# Mutating a nanobody against Cc-CdtC

The target was the cytolethal distending toxin subunit Cc-CdtC.

Target sequence: MKKFFILLFALLSFLKAEPSLDELADFTPMFAIRSLETGISLSPFRKTSKRLEDQNWFLKEIVANDELKARDMHAKDLPFGYVQFISPRGDDICLAVLSEKSFGTKSCKQDLQDGTMQTIFSIIPMTNGSIQIRSLTNGGNQCMSTFPDSSIAIENRFGLGEYLLDRSIVTVLSKLFFFSPAIIEASAIY

Starting nanobody, numbered sequentially along the chain: QLQLVESGGGLVQPGGSLRLSCEASGFTVSSSYMGWYRQAPGKQRELVAFITFRGTTYYADSVKGRFTISRDNAKNTVYLQMNSLRPEDTAIYYCAASAPDEYDAKQYWGKGTPVTVSS

Backbone model:
């Protein structure tokens, strides 16, 4: 009886040796960001990586401070906070704005230290359940967009467009996105 | 080859002005994130001013209203106009760019130009 309880407690102690809750709380489950217009996943790795996992992201909330809010022209009006999107390639590999027509990656920590804020986004819920993904890079007045009328970002099919302040405007599909389950086995949506 | 060359540093009295220049080669400043950083002895390098590809500017609180970042796309050059200089502005000033390396952004640094503000 007592040796059985000791063995059971040792087994429970082994089960409690899993990663700490702080480590798990720092990351969401893996997911894909998809255009509502096309269904195509946002990834700088779509054409260069054979690993489907590279088309997915983890989300990390960034604690807003006065410096971050001062860089956001909409901070007073939009209470939705800030996030980084982390690649499964590494916990310091963040989705980044490289130019108006190009996305890539940058070190999550280096971006915060450099103060360029290329990796910081705000997720804006729209009235139909889709989202705008607003970038802080240019004062918070731009969002992720597809390029139905631009040839510059053909490889990525994504860039920056002007942010839609009215969250009820859900007809501009090129600026609307949704989160989906991670892309593990499925081919990229053509 | 990507290069950043700073110039315009020197010795200046408190209340004086300097204009730093950063000439870029191997990339276009108007398509990049450009910034000025400084490092005082015994301190970590800090952001001073930053300009995006759309011309949006950011300033450290300690320099707001005194410093102005700008660029000249024809000369592929970024400037830092420093007015009302104070002794605490004494540092080595570095030009920096966040530019693509394939699909990654990398931070590139100039060699720095020293600025001394003293009587």
């Amino acid at each position: 009886m007592k040796k059985f309880f000791i063995l059971l407690f040792a087994l429970l102690s082994f089960l409690k040796a899993e990663p700490s809750l702080d480590e798990l709380a720092d990351f969401t489950p893996m997911f894909a960001i998809r255009s509502l217009e096309t269904g195509i996943s946002l990834s700088p790795f779509r054409k260069t990586s054979k690993r489907l996992e590279d088309q997915n992201w983890f989300l990390k909330e960034i604690v807003a401070n006065d410096e971050l809010k001062a860089r956001d022209m909409h901070a007073k009006d939009l209470p939705f906070g800030y996030v980084q999107f982390i690649s499964p390639r590494g916990d310091d590999i963040c989705l980044a704005v490289l130019s108006e027509k190009s996305f890539g990656t940058k070190s999550c920590k280096q971006d915060l230290q450099d103060g360029t804020m290329q990796t910081i986004f705000s997720i804006i819920p729209m009235t139909n359940g889709s989202i705008q993904i607003r970038s802080l890079t240019n004062g918070g007045n731009q969002c992720m967009s597809t390029f139905p009328d631009s040839s510059i970002a053909i490889e990525n099919r994504f860039g920056l467009g002007e942010y839609l302040l009215d969250r009820s405007i859900v007809t501009v599909l090129s600026k609307l996105f949704f989160f989906s389950p991670a892309i593990i086995e499925a081919s990229a949506i053509y | 080859q990507l290069q950043l060359v700073e110039s315009g540093g020197g010795l200046v009295q408190p209340g004086g002005s300097l204009r730093l220049s950063c000439e870029a080669s191997g990339f276009t400043v108007s398509s990049s994130y450009m910034g000025w950083y400084r490092q005082a002895p015994g301190k970590q390098r800090e952001l001073v001013a930053f300009i995006t590809f759309r011309g949006t500017t950011y300033y450290a609180d300690s320099v707001k209203g005194r410093f102005t970042i700008s660029r000249d796309n024809a000369k592929n050059t970024v400037y830092l106009q420093m007015n009302s200089l104070r002794p605490e502005d004494t540092a080595i000033y570095y030009c920096a760019a966040s530019a693509p390396d394939e699909y990654d952004a990398k931070q590139y640094w100039g060699k720095g130009t020293p600025v001394t503000v003293s009587s």

All structures and binding outcomes described here were predicted by computation, and none was measured.

Round 1. The mutation F53I replaced a CDR2 phenylalanine that lay against target V97, S99, E100, N138 and L160. The variant was a far poorer predicted binder than the starting design, which remained the parent. It could not be placed reliably on the target. Isoleucine is also hydrophobic, so the loss suggested that this surface needed the breadth and reach of a flat ring.

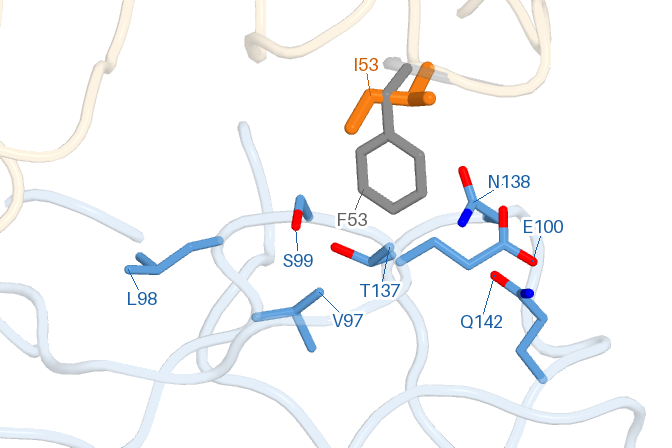
F53I overlaid on the parent's pose, with the old side chain in gray, the new one in orange and target residues, including V97, S99, E100 and N138, in blue. Throughout, dashed lines are the polar contacts of just the one model drawn; the text follows the consensus of the predictions, so the two can differ.

Round 2. P100T+Q107M changed CDR3, where P100 rested on target L98 and Q107 on target D114. Predicted binding was stronger, and this variant became the parent. T100 kept the contact with L98, and M107 lay against target K106 as well as D114, while binder F53 lost its contact with target N138. Methionine may have suited the hydrocarbon stem of the lysine, or removing proline may have relaxed the loop, but neither mutation was tested alone.

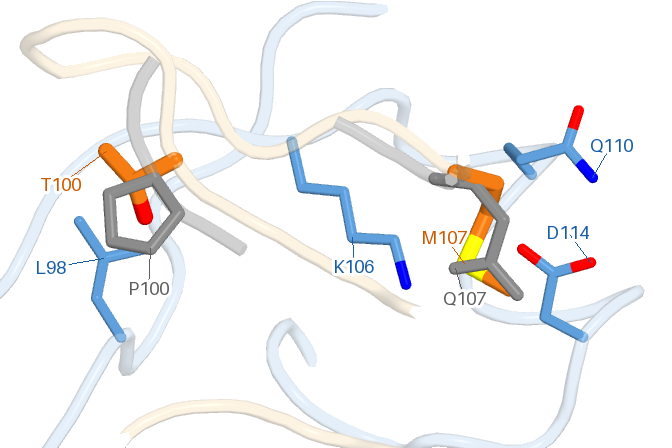
P100T+Q107M with target L98, K106, Q110 and D114.

Round 3. R54T+T56N+Y58E altered CDR2. R54 had formed a salt bridge with target E162 and touched N138 and Q142, T56 had also met target N138, and Y58 had leaned on target R71. The variant was predicted to bind far more weakly and was dropped. No dependable binding arrangement emerged. Losing an arginine and gaining a glutamate made the loop more negative, perhaps a poor match for nearby target acids, although no single mutation could be blamed.

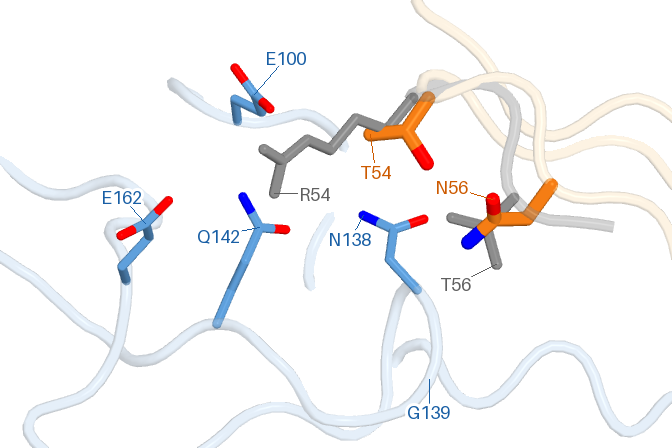
R54T+T56N with target E100, N138, Q142 and E162.

Round 4. In T56I+S98D, the threonine had contacted target N138, and the CDR3 serine had hydrogen-bonded to target Q118. Predicted binding was much weaker, so the parent was kept. The new contacts were too uncertain to read. Aspartate is larger than serine and costly to strip of water, which may have made it a poor substitute at a close polar contact, but T56I could also have contributed.

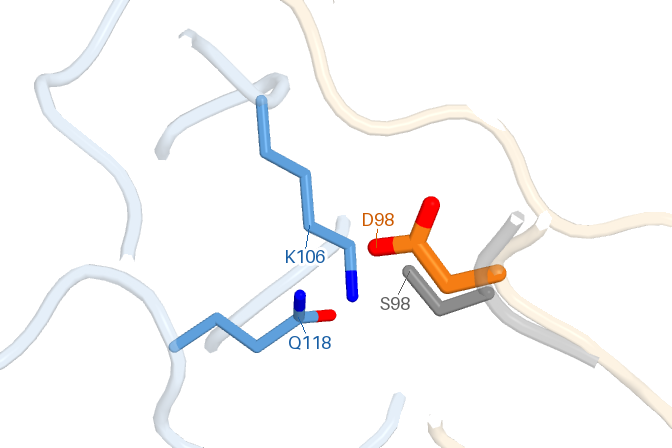
S98D overlaid on the parent's pose, with target K106 and Q118.

Round 5. F50L+Y58D+D104K involved both CDR2 and CDR3. F50 had sat against target T116, Y58 had touched target R71, and D104 had hydrogen-bonded to target T105. This was a far poorer predicted binder and was discarded. It had no well-defined position on the target. An aspartate near R71 might seem attractive, but any benefit was apparently outweighed in a set that removed two aromatic rings and reversed a charge.

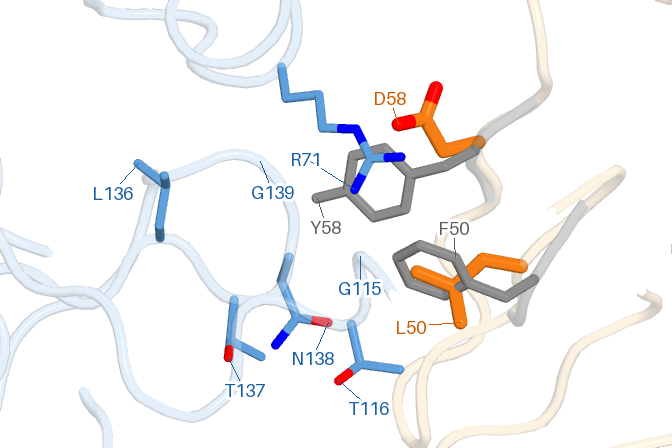
F50L+Y58D overlaid on the parent's pose, with target R71, G115 and T116.

Round 6. Y103F+A105V changed CDR3 residues whose backbones hydrogen-bonded to the backbone of target T105, with A105 also touching target K106. The variant was predicted to bind much more weakly, and the parent stood. The modelled complex was unreliable. Backbone pairing holds chains close together, so a branched valine may have been too bulky, though the loss of the tyrosine hydroxyl could not be excluded as a cause.

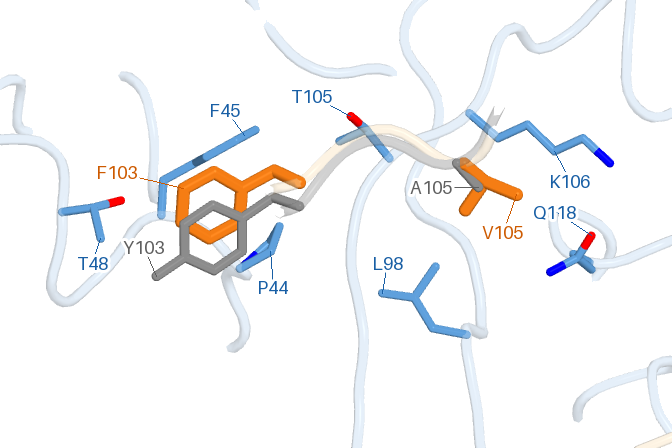
Y103F+A105V with target F45, T48, T105 and K106.

Round 7. E102G removed a CDR3 side chain that had no consistent contact with the target. The result was a better predicted binder and became the parent. G102 only grazed target L98, so direct contacts hardly explained the gain. Glycine permits backbone angles that other residues disfavor and may have helped the loop settle, or shedding the negative charge may have been useful.

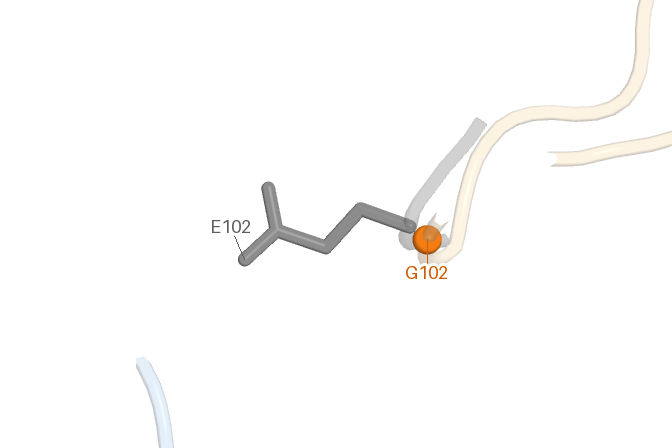
E102G, with no target residue near enough to be drawn.

Round 8. S31V+G102F+Y103F made three positions more hydrophobic. S31 in CDR1 and G102 had each brushed target L98, while Y103 had paired with the backbone of target T105. Predicted binding was far weaker, and the mutations were not kept. No trustworthy placement was found. A large ring at position 102 could have undone whatever glycine had offered, but Y103F, shared with round 6, and S31V were also possible causes.

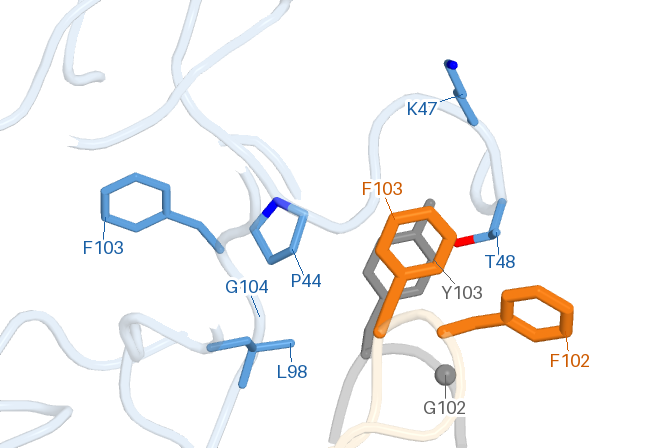
G102F+Y103F overlaid on the parent's pose, with target P44, K47, T48 and L98.

Round 9. A99V+A105L enlarged two CDR3 alanines. A99 had no regular target partner, whereas A105 touched target K106 and shared a backbone hydrogen bond with target T105. The variant was a much poorer predicted binder and was set aside. Its interface could not be modelled with confidence. Together with round 6, this hinted at limited room around binder position 105, although neither round changed that position alone.

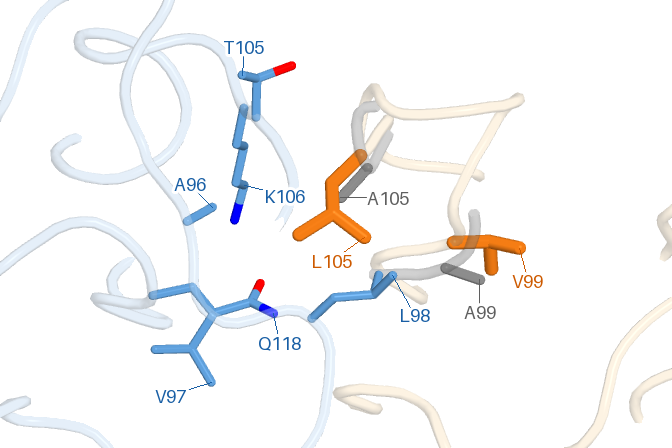
A99V+A105L with target V97, L98, T105 and K106.

Round 10. S32N+Y58N+D104E changed a residue in each CDR. S32 had made no lasting target contact, Y58 had rested on target R71, and D104 had hydrogen-bonded to target T105. The variant was predicted to bind more tightly and became the parent. N32 still had no steady partner, while N58 and E104 only skimmed target R71 and T105, respectively. These contacts did not explain the gain, but they suggested that the tyrosine packing and the aspartate hydrogen bond were dispensable.

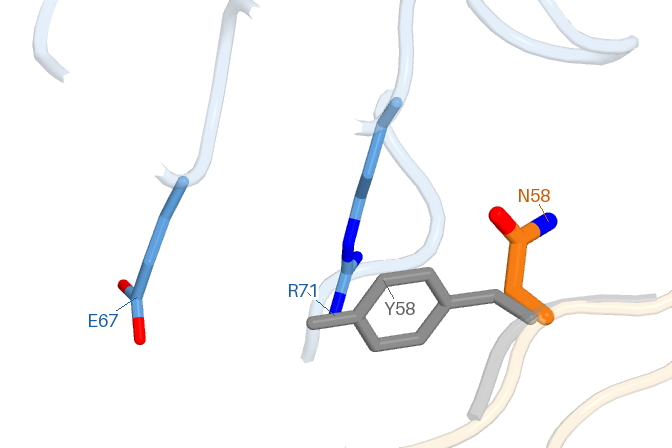
Y58N with target E67 and R71.

Round 11. F53T+R54K+T56I returned to CDR2. In the parent, F53 covered target V97, S99 and E100, R54 formed salt bridges with target E100 and E162 and touched N138 and Q142, and T56 met target N138. Predicted binding was weaker, so the parent was retained. T53 made only glancing contact with target L98, S99 and E100, K54 kept just its pairing with E100, and I56 still touched N138. Loss of the ring was a plausible cause, in line with round 1, though the other mutations may have shared in it.

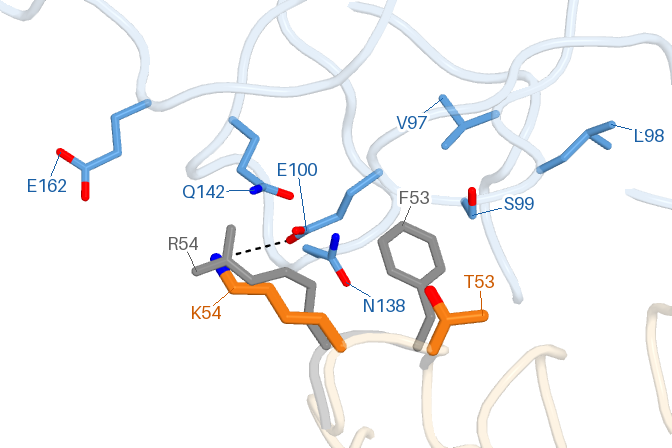
F53T+R54K with target V97, S99, E100 and E162.

Round 12. N58W+S98E replaced an asparagine in faint contact with target R71 and the serine that hydrogen-bonded to target Q118. The variant was predicted to bind far more weakly and was dropped. It adopted no convincing position on the target. As in round 4, an acid at binder position 98 accompanied a large loss despite the nearby target K106, perhaps through crowding, but the bulky tryptophan could also have interfered.

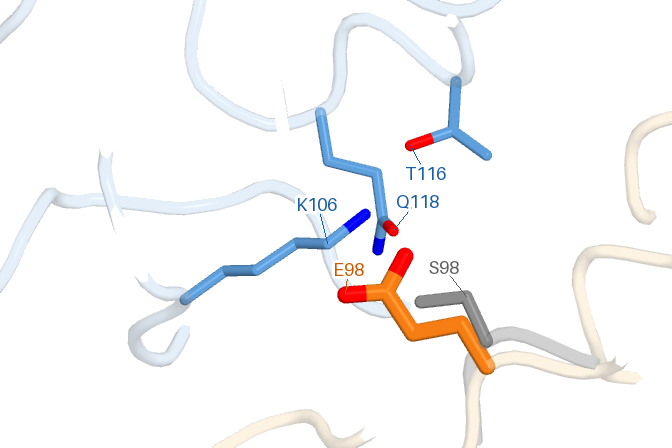
S98E overlaid on the parent's pose, with target K106, T116 and Q118.

Round 13. Y33N+T52S shrank two side chains. Y33 in CDR1 had lain across target T116, Q118 and T137 and hydrogen-bonded to T137, while T52 had hydrogen-bonded to target N138. This was a far poorer predicted binder, leaving the parent in place. No reliable contacts could be assigned. Serine retains the hydroxyl of threonine, whereas asparagine cannot cover the area of a ring, so Y33N seemed the likelier cause.

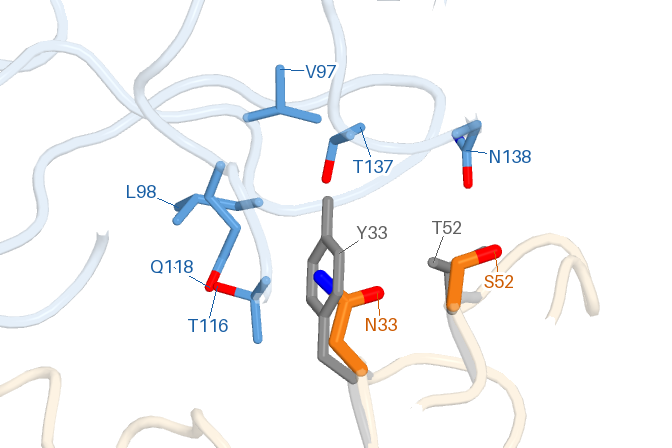
Y33N+T52S overlaid on the parent's pose, with target T116, Q118, T137 and N138.

Round 14. S98T added a methyl group to the serine that hydrogen-bonded to target Q118. Predicted binding was weaker, and the serine was kept. T98 lost the hydrogen bond and only lightly touched target K106, D114, T116 and Q118. The branch probably kept the hydroxyl from lining up with its partner, which fitted the idea of a tight site raised by the aspartate and glutamate variants.

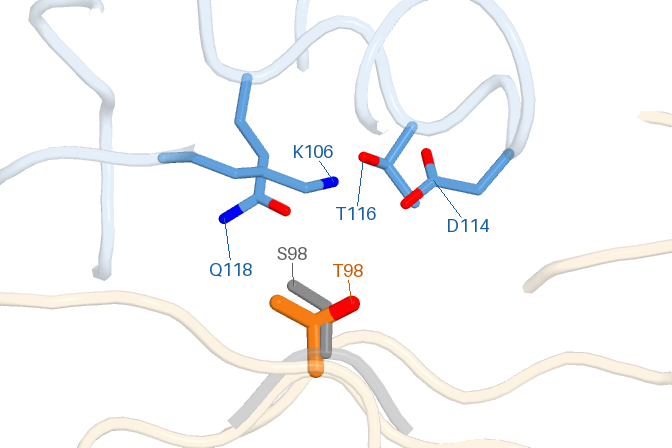
S98T with target K106, D114, T116 and Q118.

Round 15. Y33E+T56N+Y103V spanned all three CDRs. Y33 had engaged target T116, Q118 and T137, and T56 had touched target N138. Y103 had rested on target F45 and T48 while pairing with the backbone of T105. The variant was predicted to bind much more weakly and was discarded. Its placement remained uncertain. Removing both rings probably cost considerable packing surface, though the individual effects could not be separated.

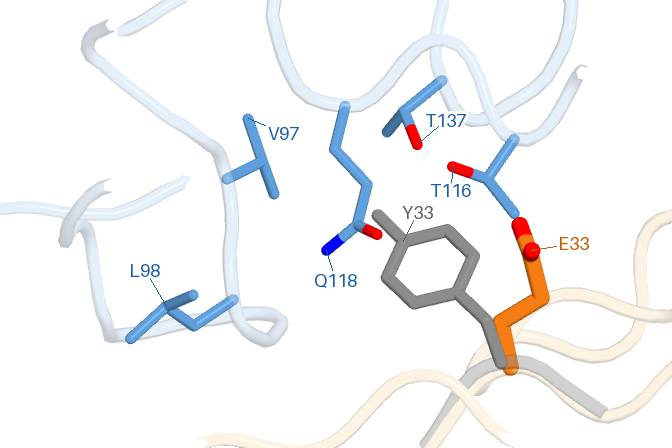
Y33E overlaid on the parent's pose, with target T116, Q118 and T137.

Round 16. Y33F removed only the hydroxyl from the tyrosine that covered target T116, Q118 and T137 and hydrogen-bonded to T137. Predicted binding was essentially unchanged, and the parent was kept. F33 preserved the packing without the hydrogen bond. Elsewhere, binder F53 gained contact with target L98 and T137, and binder R54 no longer packed against target E100. Set beside rounds 13 and 15, this suggested that the ring mattered more than its hydroxyl.

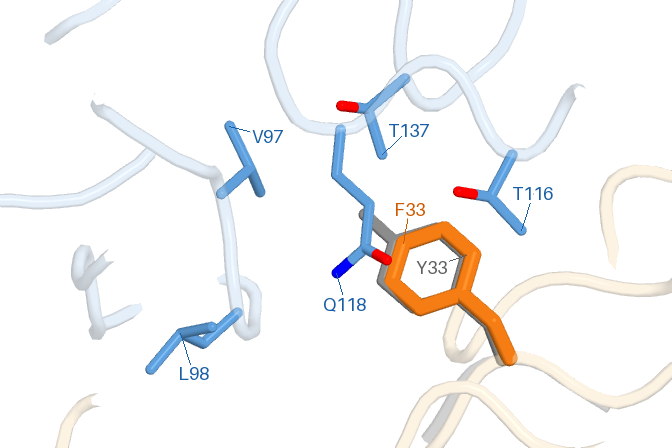
Y33F with target L98, T116, Q118 and T137.

Round 17. In T52H+T56N+E104T, T52 had hydrogen-bonded to target N138, T56 had lain against the same residue, and E104 had grazed target T105. The variant was a poorer predicted binder and was not carried forward. H52 pressed against target T137 and N138, N56 hydrogen-bonded to N138, and T104 hydrogen-bonded to target T105. However, binder F53 lost target V97, and binder R54 lost target Q142. The larger histidine may have displaced CDR2, at a cost that the new hydrogen bonds did not repay.

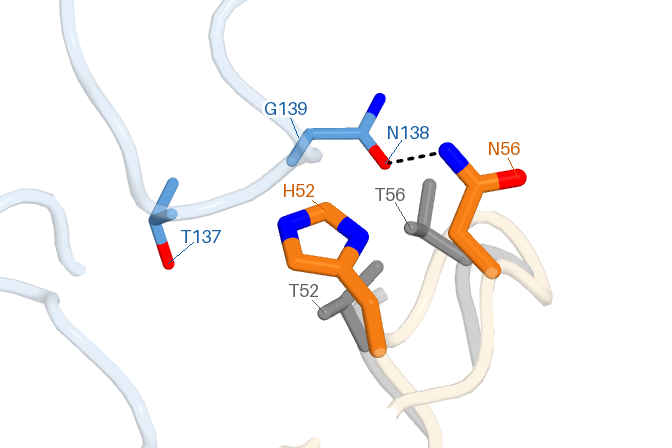
T52H+T56N with target T137, N138 and G139.

Round 18. R54N replaced the arginine that formed salt bridges with target E100 and E162 and touched N138 and Q142. The variant was predicted to bind about as tightly as the parent, which was retained. N54 touched only target N138, but binder Y33 gained a hydrogen bond to the backbone of target V97, and binder F53 reached target L98. These additions may have compensated, or the salt bridges may have contributed little, as is common where water competes for the charges.

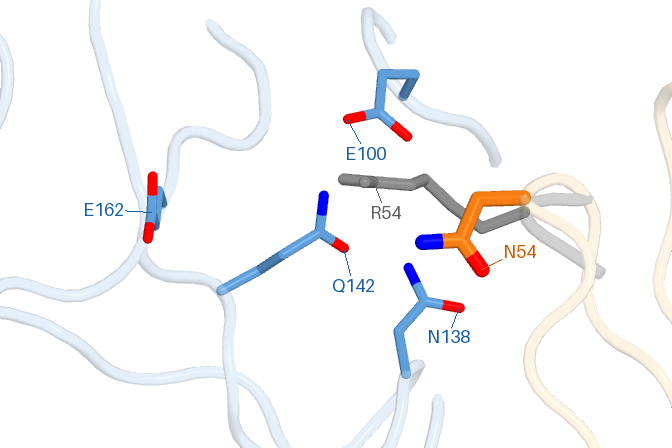
R54N with target E100, N138, Q142 and E162.

The best design overall came from round 10 and carried S32N+Y58N+P100T+E102G+D104E+Q107M. It was a far better predicted binder than the starting nanobody, although its interface was modelled with only moderate confidence.

Final sequence: QLQLVESGGGLVQPGGSLRLSCEASGFTVSSNYMGWYRQAPGKQRELVAFITFRGTTNYADSVKGRFTISRDNAKNTVYLQMNSLRPEDTAIYYCAASATDGYEAKMYWGKGTPVTVSS

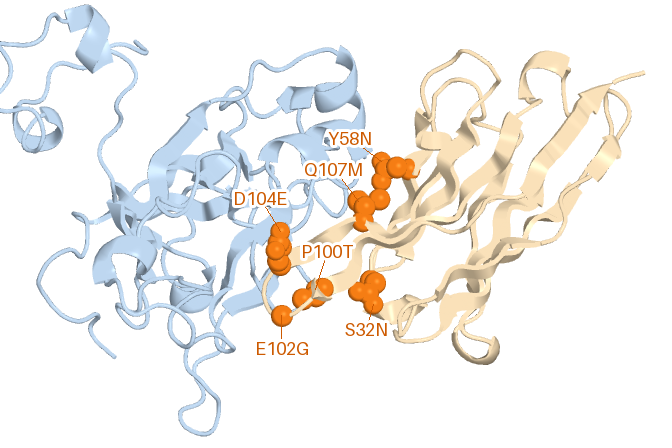
The final complex, with the target in pale blue, the binder in pale orange and the side chains that differ from the start as orange spheres.

The predictions favored aromatic rings at binder position 33, over target T116, Q118 and T137, and at position 53, over target V97, S99 and E100. Tyrosine and phenylalanine served about equally at 33. Small polar residues supplied hydrogen bonds, from binder S98 to target Q118 and from binder T52 to target N138. Binder Y103 and A105 paired with the backbone of target T105, while binder Y37, F50 and T56 met target D114, T116 and N138, respectively. Of these, only positions 33, 53 and 98 were tested singly.

Around that core, the predictions favored glycine over glutamate at binder position 102 and, as a pair, T100 against target L98 and M107 against target Q110 and D114. They tolerated asparagine at 54 and 58, so neither the salt bridges nor the ring at those sites appeared essential. They argued against replacing the rings at 33 and 53 with smaller side chains, against anything larger than serine at 98 and, less certainly, against extra bulk at 52 or 105 and changes to Y103.